Researcher: The surface in question is a stretch of loops and neighboring helices on methylated-DNA--[protein]-cysteine S-methyltransferase from Pseudomonadota, covered by an 87-residue minibinder.

The target sequence is: MNHALEIITILGPIVIKSDGYAITSLNFGQIRSKTPQKTLPVLNEASKQLYSYFKNISFKFTVPINPSGTDFQLNVWNYLSNIPYGETKTYGAIANILNTSPRAIGAACSRNPILIVIPCHRVLGSNGNLGGFSGGSGINTKICLLKHENANQNLYLKQKS

The starting binder is: SSASSASIRRLREALRRVLRRERRRARERGAEAYGAGGNFMIKNILDKVEEAGLTEEEIEELVRLLDEGRTEEFFRRLFEILRRKRQ

Backbone model:
Amino acid sequence: MNHALEIITILGPIVIKSDGYAITSLNFGQIRSKTPQKTLPVLNEASKQLYSYFKNISFKFTVPINPSGTDFQLNVWNYLSNIPYGETKTYGAIANILNTSPRAIGAACSRNPILIVIPCHRVLGSNGNLGGFSGGSGINTKICLLKHENANQNLYLKQKS
Amino acid sequence: SSASSASIRRLREALRRVLRRERRRARERGAEAYGAGGNFMIKNILDKVEEAGLTEEEIEELVRLLDEGRTEEFFRRLFEILRRKRQ
Repeated sequence: MNHALEIITILGPIVIKSDGYAITSLNFGQIRSKTPQKTLPVLNEASKQLYSYFKNISFKFTVPINPSGTDFQLNVWNYLSNIPYGETKTYGAIANILNTSPRAIGAACSRNPILIVIPCHRVLGSNGNLGGFSGGSGINTKICLLKHENANQNLYLKQKS
Repeated sequence: SSASSASIRRLREALRRVLRRERRRARERGAEAYGAGGNFMIKNILDKVEEAGLTEEEIEELVRLLDEGRTEEFFRRLFEILRRKRQ
């Protein structure tokens, strides 16, 4: 049985998926199937929390997640989940902590199945470089999320030395 | 050890029993077993419970729901408690 919920946000439609117990996917898009979707407590909670995230000036997600990935990807995504609202880290800083390369961190970020809740948008390149974003309208969506969080205001103004 | 540590361990084991039962049922039907990444989910849930500071009584209520097979009620109750503690 498919467990998915579509919601409309200020950044467009989002589809949230679950395995019955936890959120497994959150991505921009629409449900393509017309098969009836069973609502679940975890999907309803994720929807409420996502709404609260966009409405509030600070928010911490508590909905349980269960992303699929390699052990390395899971380690990266777990680290990202602890980056607080409104804060950022660089690919290099995370790479140093996890004893890997910035490129490997970037690759793991690009495979993030649960956008926003696993906050890959909070990971930036060095020297004001935003890096990439693999969902929605790409880098524009990342900028919108960072602006919403009032994160690293130097991104909106040219960095002063 | 503290009582909250013991209660967290009981919740962890209750969640593990649920996942083991679901994997066994899936095998009996020839289906793919649920919870291939179940350890991540369990850790994620326990981290939220610990951070929110659920009481011994709240944790025991959640364990009872899992042991009784009332998984949807477990999640509804969990989210009610977490929401209340955030406010």

How do they meet?

Modeller: Binder helices 2 and 4 cover the target's Tyr21, Pro41, Val42 and the loop from Lys60 to Pro67. All structures here are computed, and every effect reflects a prediction model's score for the interface rather than a measurement.

Researcher: What happens with phenylalanine 75 to methionine, in helix 4?

Modeller: It is predicted to boost binding and becomes the current lead. The phenylalanine rests only against the target's Tyr21, while methionine also reaches Pro41 and Val42. A flexible chain probably follows this nonpolar patch better than a rigid ring.

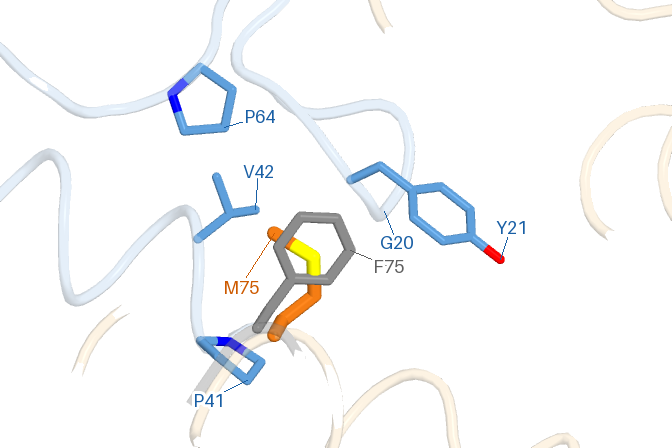
Phenylalanine 75 to methionine, with the old side chain gray, the new one orange, and target residues including Tyr21, Pro41 and Val42 blue. Only one of the repeated predictions is pictured each time, with dashes for its possible hydrogen bonds; the text goes by what most predictions agree on, which may be fewer bonds.

Researcher: And glutamate 22 to aspartate in helix 1, with leucine 82 to valine in helix 4?

Modeller: The pair comes out ahead in the prediction, and both are kept. Asp22 preserves the hydrogen bond and packing with the target's Tyr21. Val82 meets the target's Thr62, where leucine had no stable contact, while the binder's Arg86 loses its hydrogen bond to that threonine. Either mutation could be responsible.

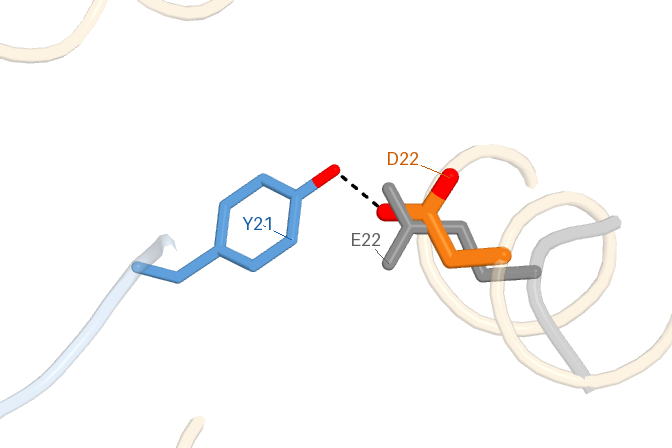
Glutamate 22 to aspartate, beside target Tyr21.

Researcher: What about leucine 19 to valine, phenylalanine 40 to histidine and lysine 48 to arginine?

Modeller: That trial is far inferior by the score, and the model cannot place the binder reliably. In the current lead, Leu19 has no regular target contact, while in helix 2 Phe40 lies against the target's Ile65, Pro67 and Leu74, and Lys48 against Thr62. Polar histidine may suit that hydrophobic patch poorly, but it is not tested alone.

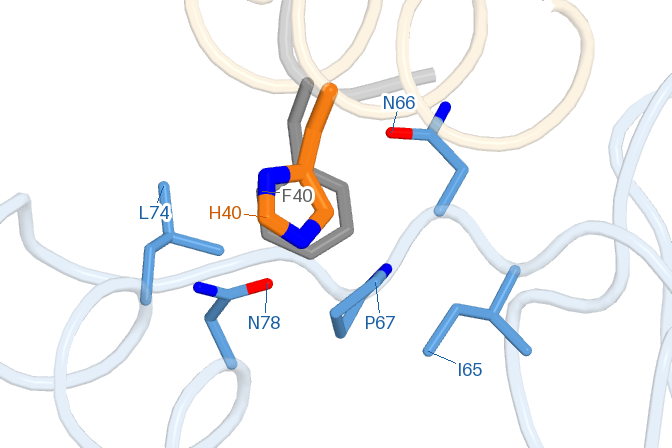
Phenylalanine 40 to histidine, with target Ile65, Pro67 and Leu74.

Researcher: How does glutamate 51 to proline fare, in helix 2?

Modeller: It is predicted to diminish binding sharply, leaving the docking uncertain. Glu51 forms a salt bridge with the target's Lys60. Proline removes the charge and tends to disrupt helices, and either effect could matter.

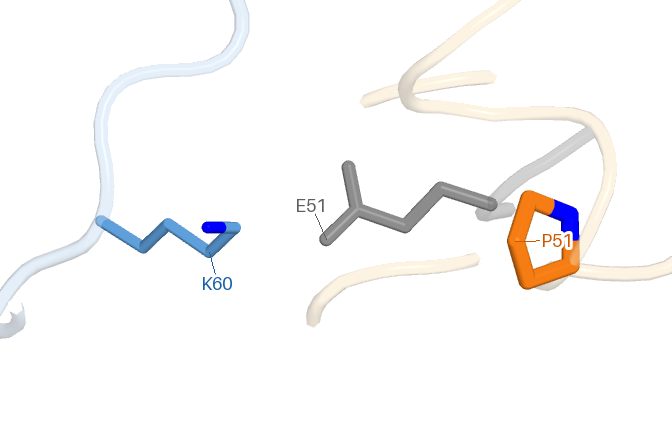
Glutamate 51 to proline near target Lys60, overlaid on the earlier design's pose.

Researcher: Take leucine 19 to phenylalanine with arginine 21 to methionine, both in helix 1.

Modeller: They come out far behind in the prediction. Position 19 still has no lasting target contact, the binder's Arg21 gives up a marginal touch on the target's Tyr21, and Met75 loses the target's Pro41. Such small changes hardly explain so large a drop.

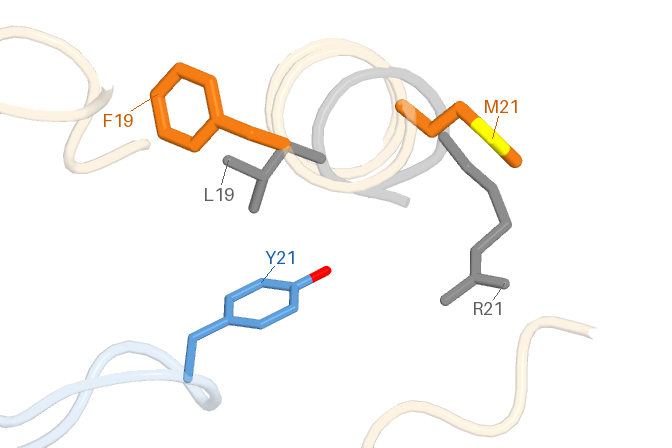
Leucine 19 to phenylalanine and arginine 21 to methionine, near target Tyr21.

Researcher: What of valine 18 to isoleucine, glutamate 51 to valine and methionine 75 to isoleucine?

Modeller: The set is inferior by the score. Ile18 still meets the target's Tyr21, and Ile75 keeps methionine's partners. However, Val51 cannot pair with the target's Lys60, and the binder's Glu72 loses a salt bridge to the target's Lys38. Those losses may outweigh new packing by the binder's Lys48 and Phe79 on the target's Pro64 and Val63, respectively.

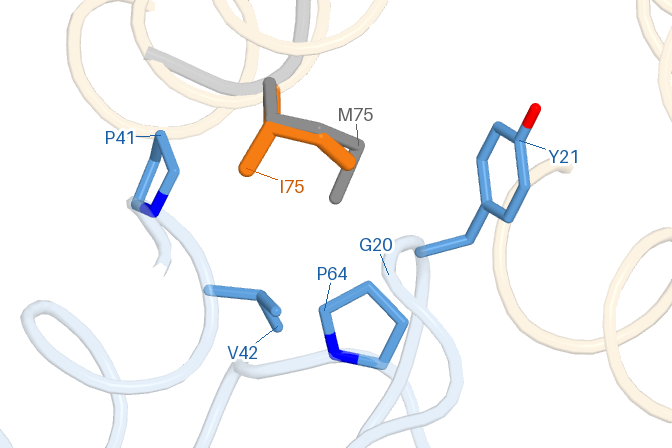
Methionine 75 to isoleucine, with target Tyr21, Pro41 and Val42.

Researcher: And alanine 36 to leucine in the loop before helix 2, with arginine 86 to valine in helix 4?

Modeller: This trial is superior by the score, so both mutations join the current lead. Position 86 trades a hydrogen bond to the backbone of the target's Lys60 for packing against Thr62, whose methyl group plausibly suits valine. Leu36, like alanine, finds no consistent partner, and the binder's Met41 loses the target's Ala22. The credit cannot be divided.

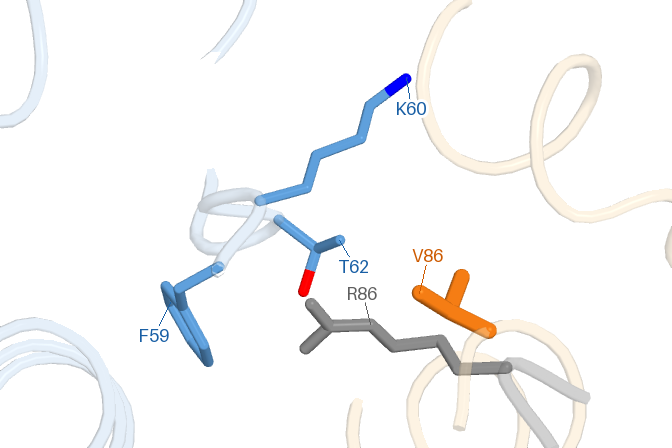
Arginine 86 to valine, with target Phe59, Lys60 and Thr62.

Researcher: What does lysine 48 to asparagine do, alongside arginine 76 to methionine?

Modeller: Together they are predicted to diminish binding greatly, with no dependable placement of the binder. In the current lead, Lys48 lies against the target's Thr62, and Arg76, in helix 4, against Pro41. Asparagine may be too short to replace lysine, though both mutations also remove a charge.

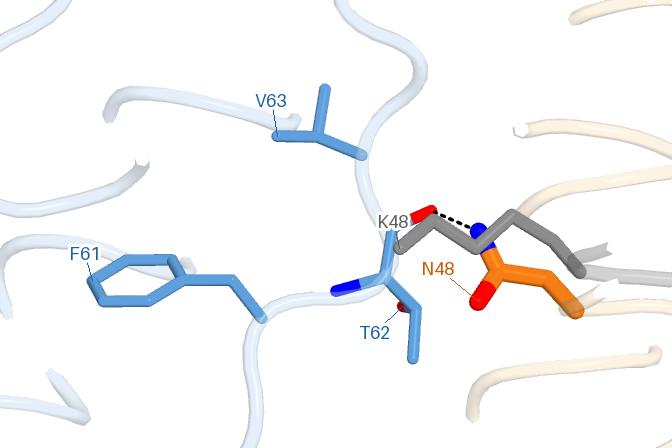
Lysine 48 to asparagine, with target Phe61, Thr62 and Val63.

Researcher: How about leucine 19 to tyrosine and arginine 76 to tyrosine?

Modeller: That pair comes out behind in the prediction. In the current lead, Leu19 now reaches the target's Tyr21, and tyrosine loses that contact. Tyr76 meets the target's Pro41 just as arginine does. Since phenylalanine at 19 also accompanies a decline, I suspect a ring fits badly there.

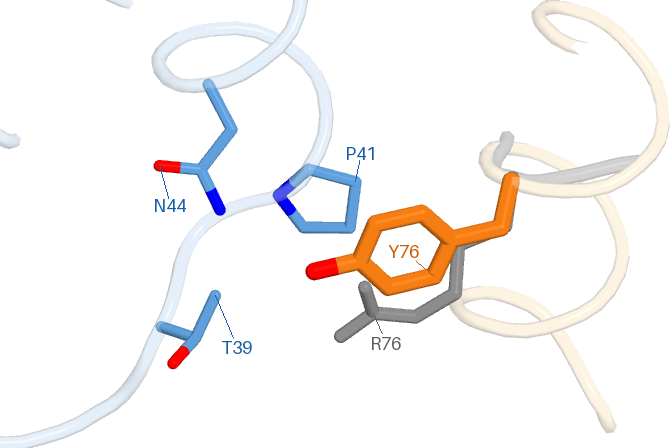
Arginine 76 to tyrosine, with target Thr39, Pro41 and Asn44.

Researcher: Consider glycine 38 to asparagine, asparagine 39 to aspartate and arginine 76 to glutamate.

Modeller: The combination is predicted to boost binding, and all three carry forward. Asn38, in the loop, grazes the target's Asn66, Asp39 stays out of contact, and Glu76 retains Pro41. The binder's Gly35 gains a backbone hydrogen bond to Asn66, Leu36 reaches the target's Tyr21, and Met41 regains Ala22. Meanwhile the binder's Val18 and Asp22 stop packing against Tyr21. The loop may be better seated, perhaps helped by aspartate stabilizing the start of helix 2, but no mutation is isolated.

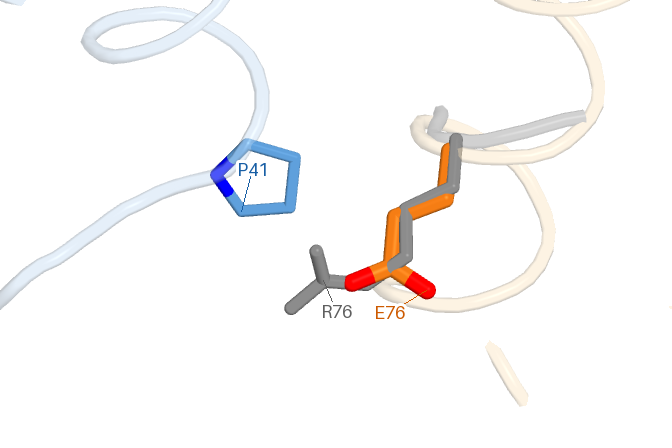
Arginine 76 to glutamate, beside target Pro41.

Researcher: What follows from leucine 36 to alanine with methionine 75 to phenylalanine?

Modeller: Restoring those starting residues is far inferior by the score. Leu36 covers the target's Asp19 and Tyr21, whereas alanine only brushes Asn66, Pro67 and Ser68. Phe75 keeps Tyr21 but loses Pro41, consistent with the first trial. The binder's Thr71 also loses its hydrogen bond to Tyr21, and its Asn44 no longer lies against the target's Ile65.

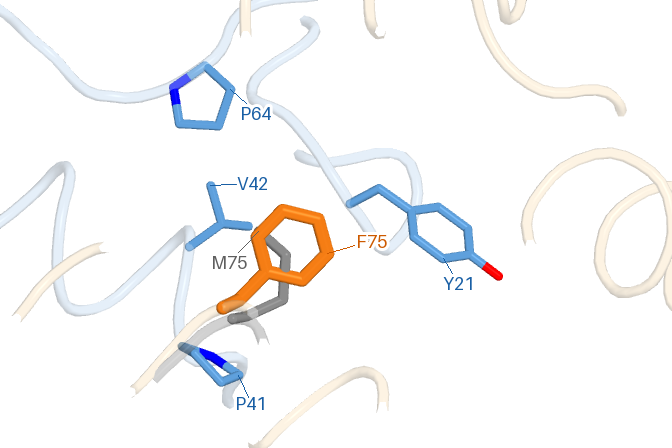
Methionine 75 to phenylalanine, with target Tyr21, Pro41, Val42 and Pro64.

Researcher: And phenylalanine 40 to methionine?

Modeller: It comes out far behind in the prediction, and the binder's position becomes uncertain. Phe40 spans the target's Ile65, Asn66, Pro67 and Leu74. Methionine is hydrophobic too, so this patch seems to need a broad nonpolar ring, which would also fit the histidine result.

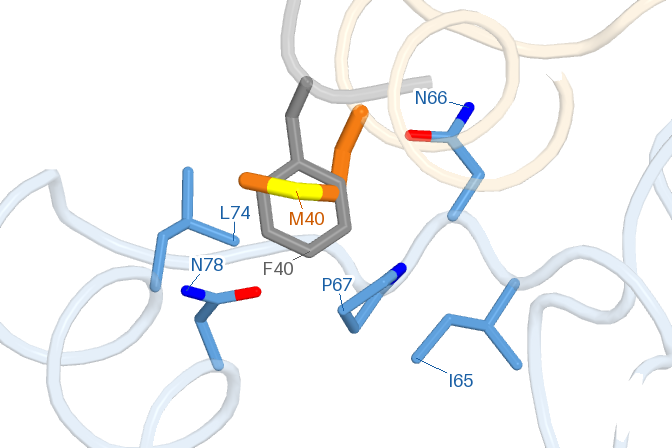
Phenylalanine 40 to methionine near target Ile65, Pro67 and Leu74, overlaid on the earlier design's pose.

Researcher: What about asparagine 44 to aspartate with lysine 48 to arginine, both in helix 2?

Modeller: They are predicted to diminish binding severely, and no trustworthy arrangement emerges. Asn44 rests against the target's Ile65 and hydrogen-bonds to its backbone. Aspartate lacks the amide donor and may put a charge near a carbonyl. Arginine could also fit poorly at the target's Thr62.

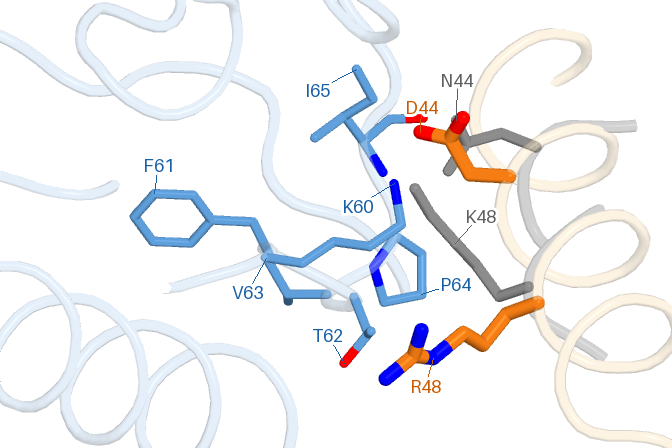
Lysine 48 to arginine and asparagine 44 to aspartate along target Lys60 to Ile65, overlaid on the earlier design's pose.

Researcher: How do lysine 48 to serine and glutamate 76 to aspartate compare?

Modeller: They fall far behind in the prediction, again without a credible docking. Both shorten side chains that touch the target, at Thr62 and Pro41 respectively, so lost reach is a possible cause.

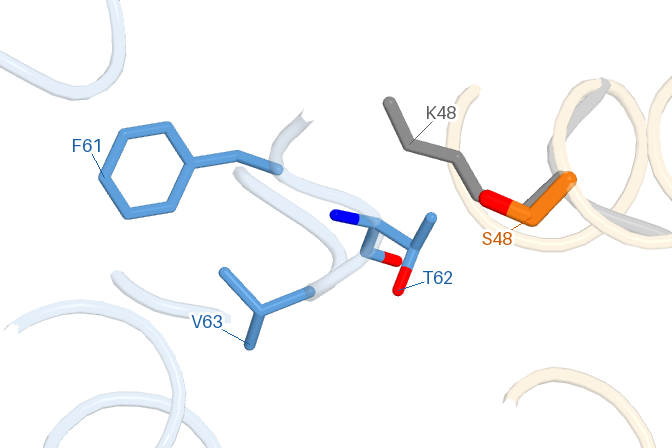
Lysine 48 to serine near target Phe61, Thr62 and Val63, overlaid on the earlier design's pose.

Researcher: And asparagine 38 to alanine, methionine 41 to isoleucine and lysine 48 to glycine?

Modeller: The trial is greatly inferior by the score, with the binder's placement unresolved. In the current lead, Asn38 skims the target's Asn66, and Met41 stretches across Tyr21, Ala22 and Asn66. Branched isoleucine may not cover that span, while glycine removes the side chain facing Thr62 and can loosen helix 2.

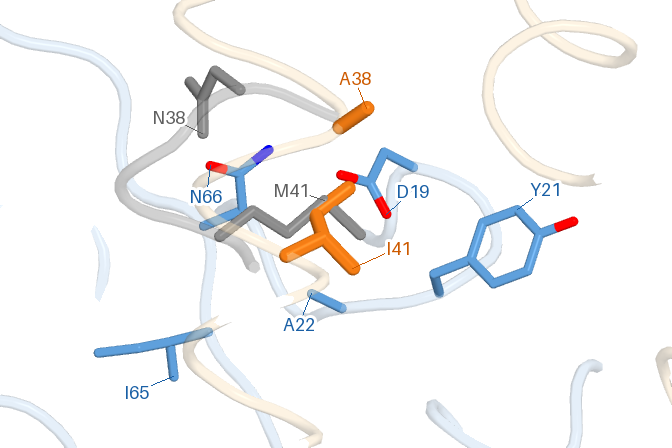
Methionine 41 to isoleucine and asparagine 38 to alanine, with target Tyr21, Ala22 and Asn66.

Researcher: Which design is best overall?

Modeller: The one carrying Asp22, Leu36, Asn38, Asp39, Met75, Glu76, Val82 and Val86. It is far superior to the start by the score, with a confidently predicted interface.

Its sequence is: SSASSASIRRLREALRRVLRRDRRRARERGAEAYGLGNDFMIKNILDKVEEAGLTEEEIEELVRLLDEGRTEEFMERLFEIVRRKVQ

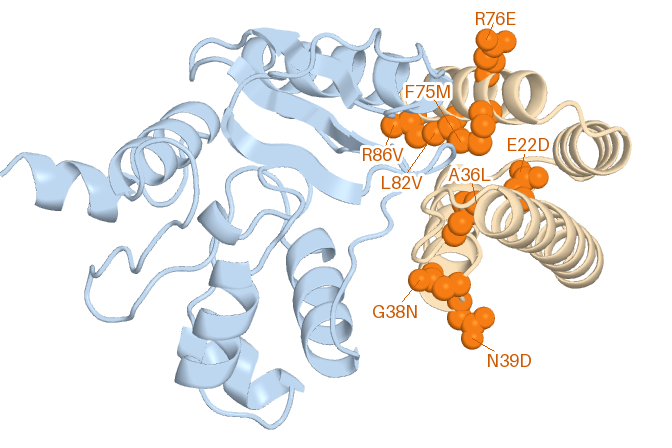
The final complex, with the target pale blue, the binder pale orange and side chains that differ from the start as orange spheres.

Researcher: So what does this target want from a binder?

Modeller: The predictions favor nonpolar cover with well-placed polar anchors. Single mutations support phenylalanine at binder position 40, over the target's Ile65, Pro67 and Leu74, and flexible methionine at 75, between Tyr21 and Pro41. They also favor glutamate over proline at 51, opposite the target's Lys60.

The remaining evidence comes from combined mutations or contacts alone. The binder's Leu19, Leu36 and Met41 surround the target's Tyr21, with hydrogen bonds from Asp22 and Thr71. The binder's Asn44 bonds to the target's Ile65 backbone, Phe79 bridges Pro41, Val42 and Pro64, and Arg83 pairs with Glu45. The binder's Lys48, Val82 and Val86 cover the target's Thr62.

The predictions argue against losing the phenyl ring at 40 or the acid at 51, and more tentatively against aromatics at 19 or aspartate at 44. Every trial replacing Lys48 falls far behind, though always with another mutation present, so keeping lysine is the cautious choice.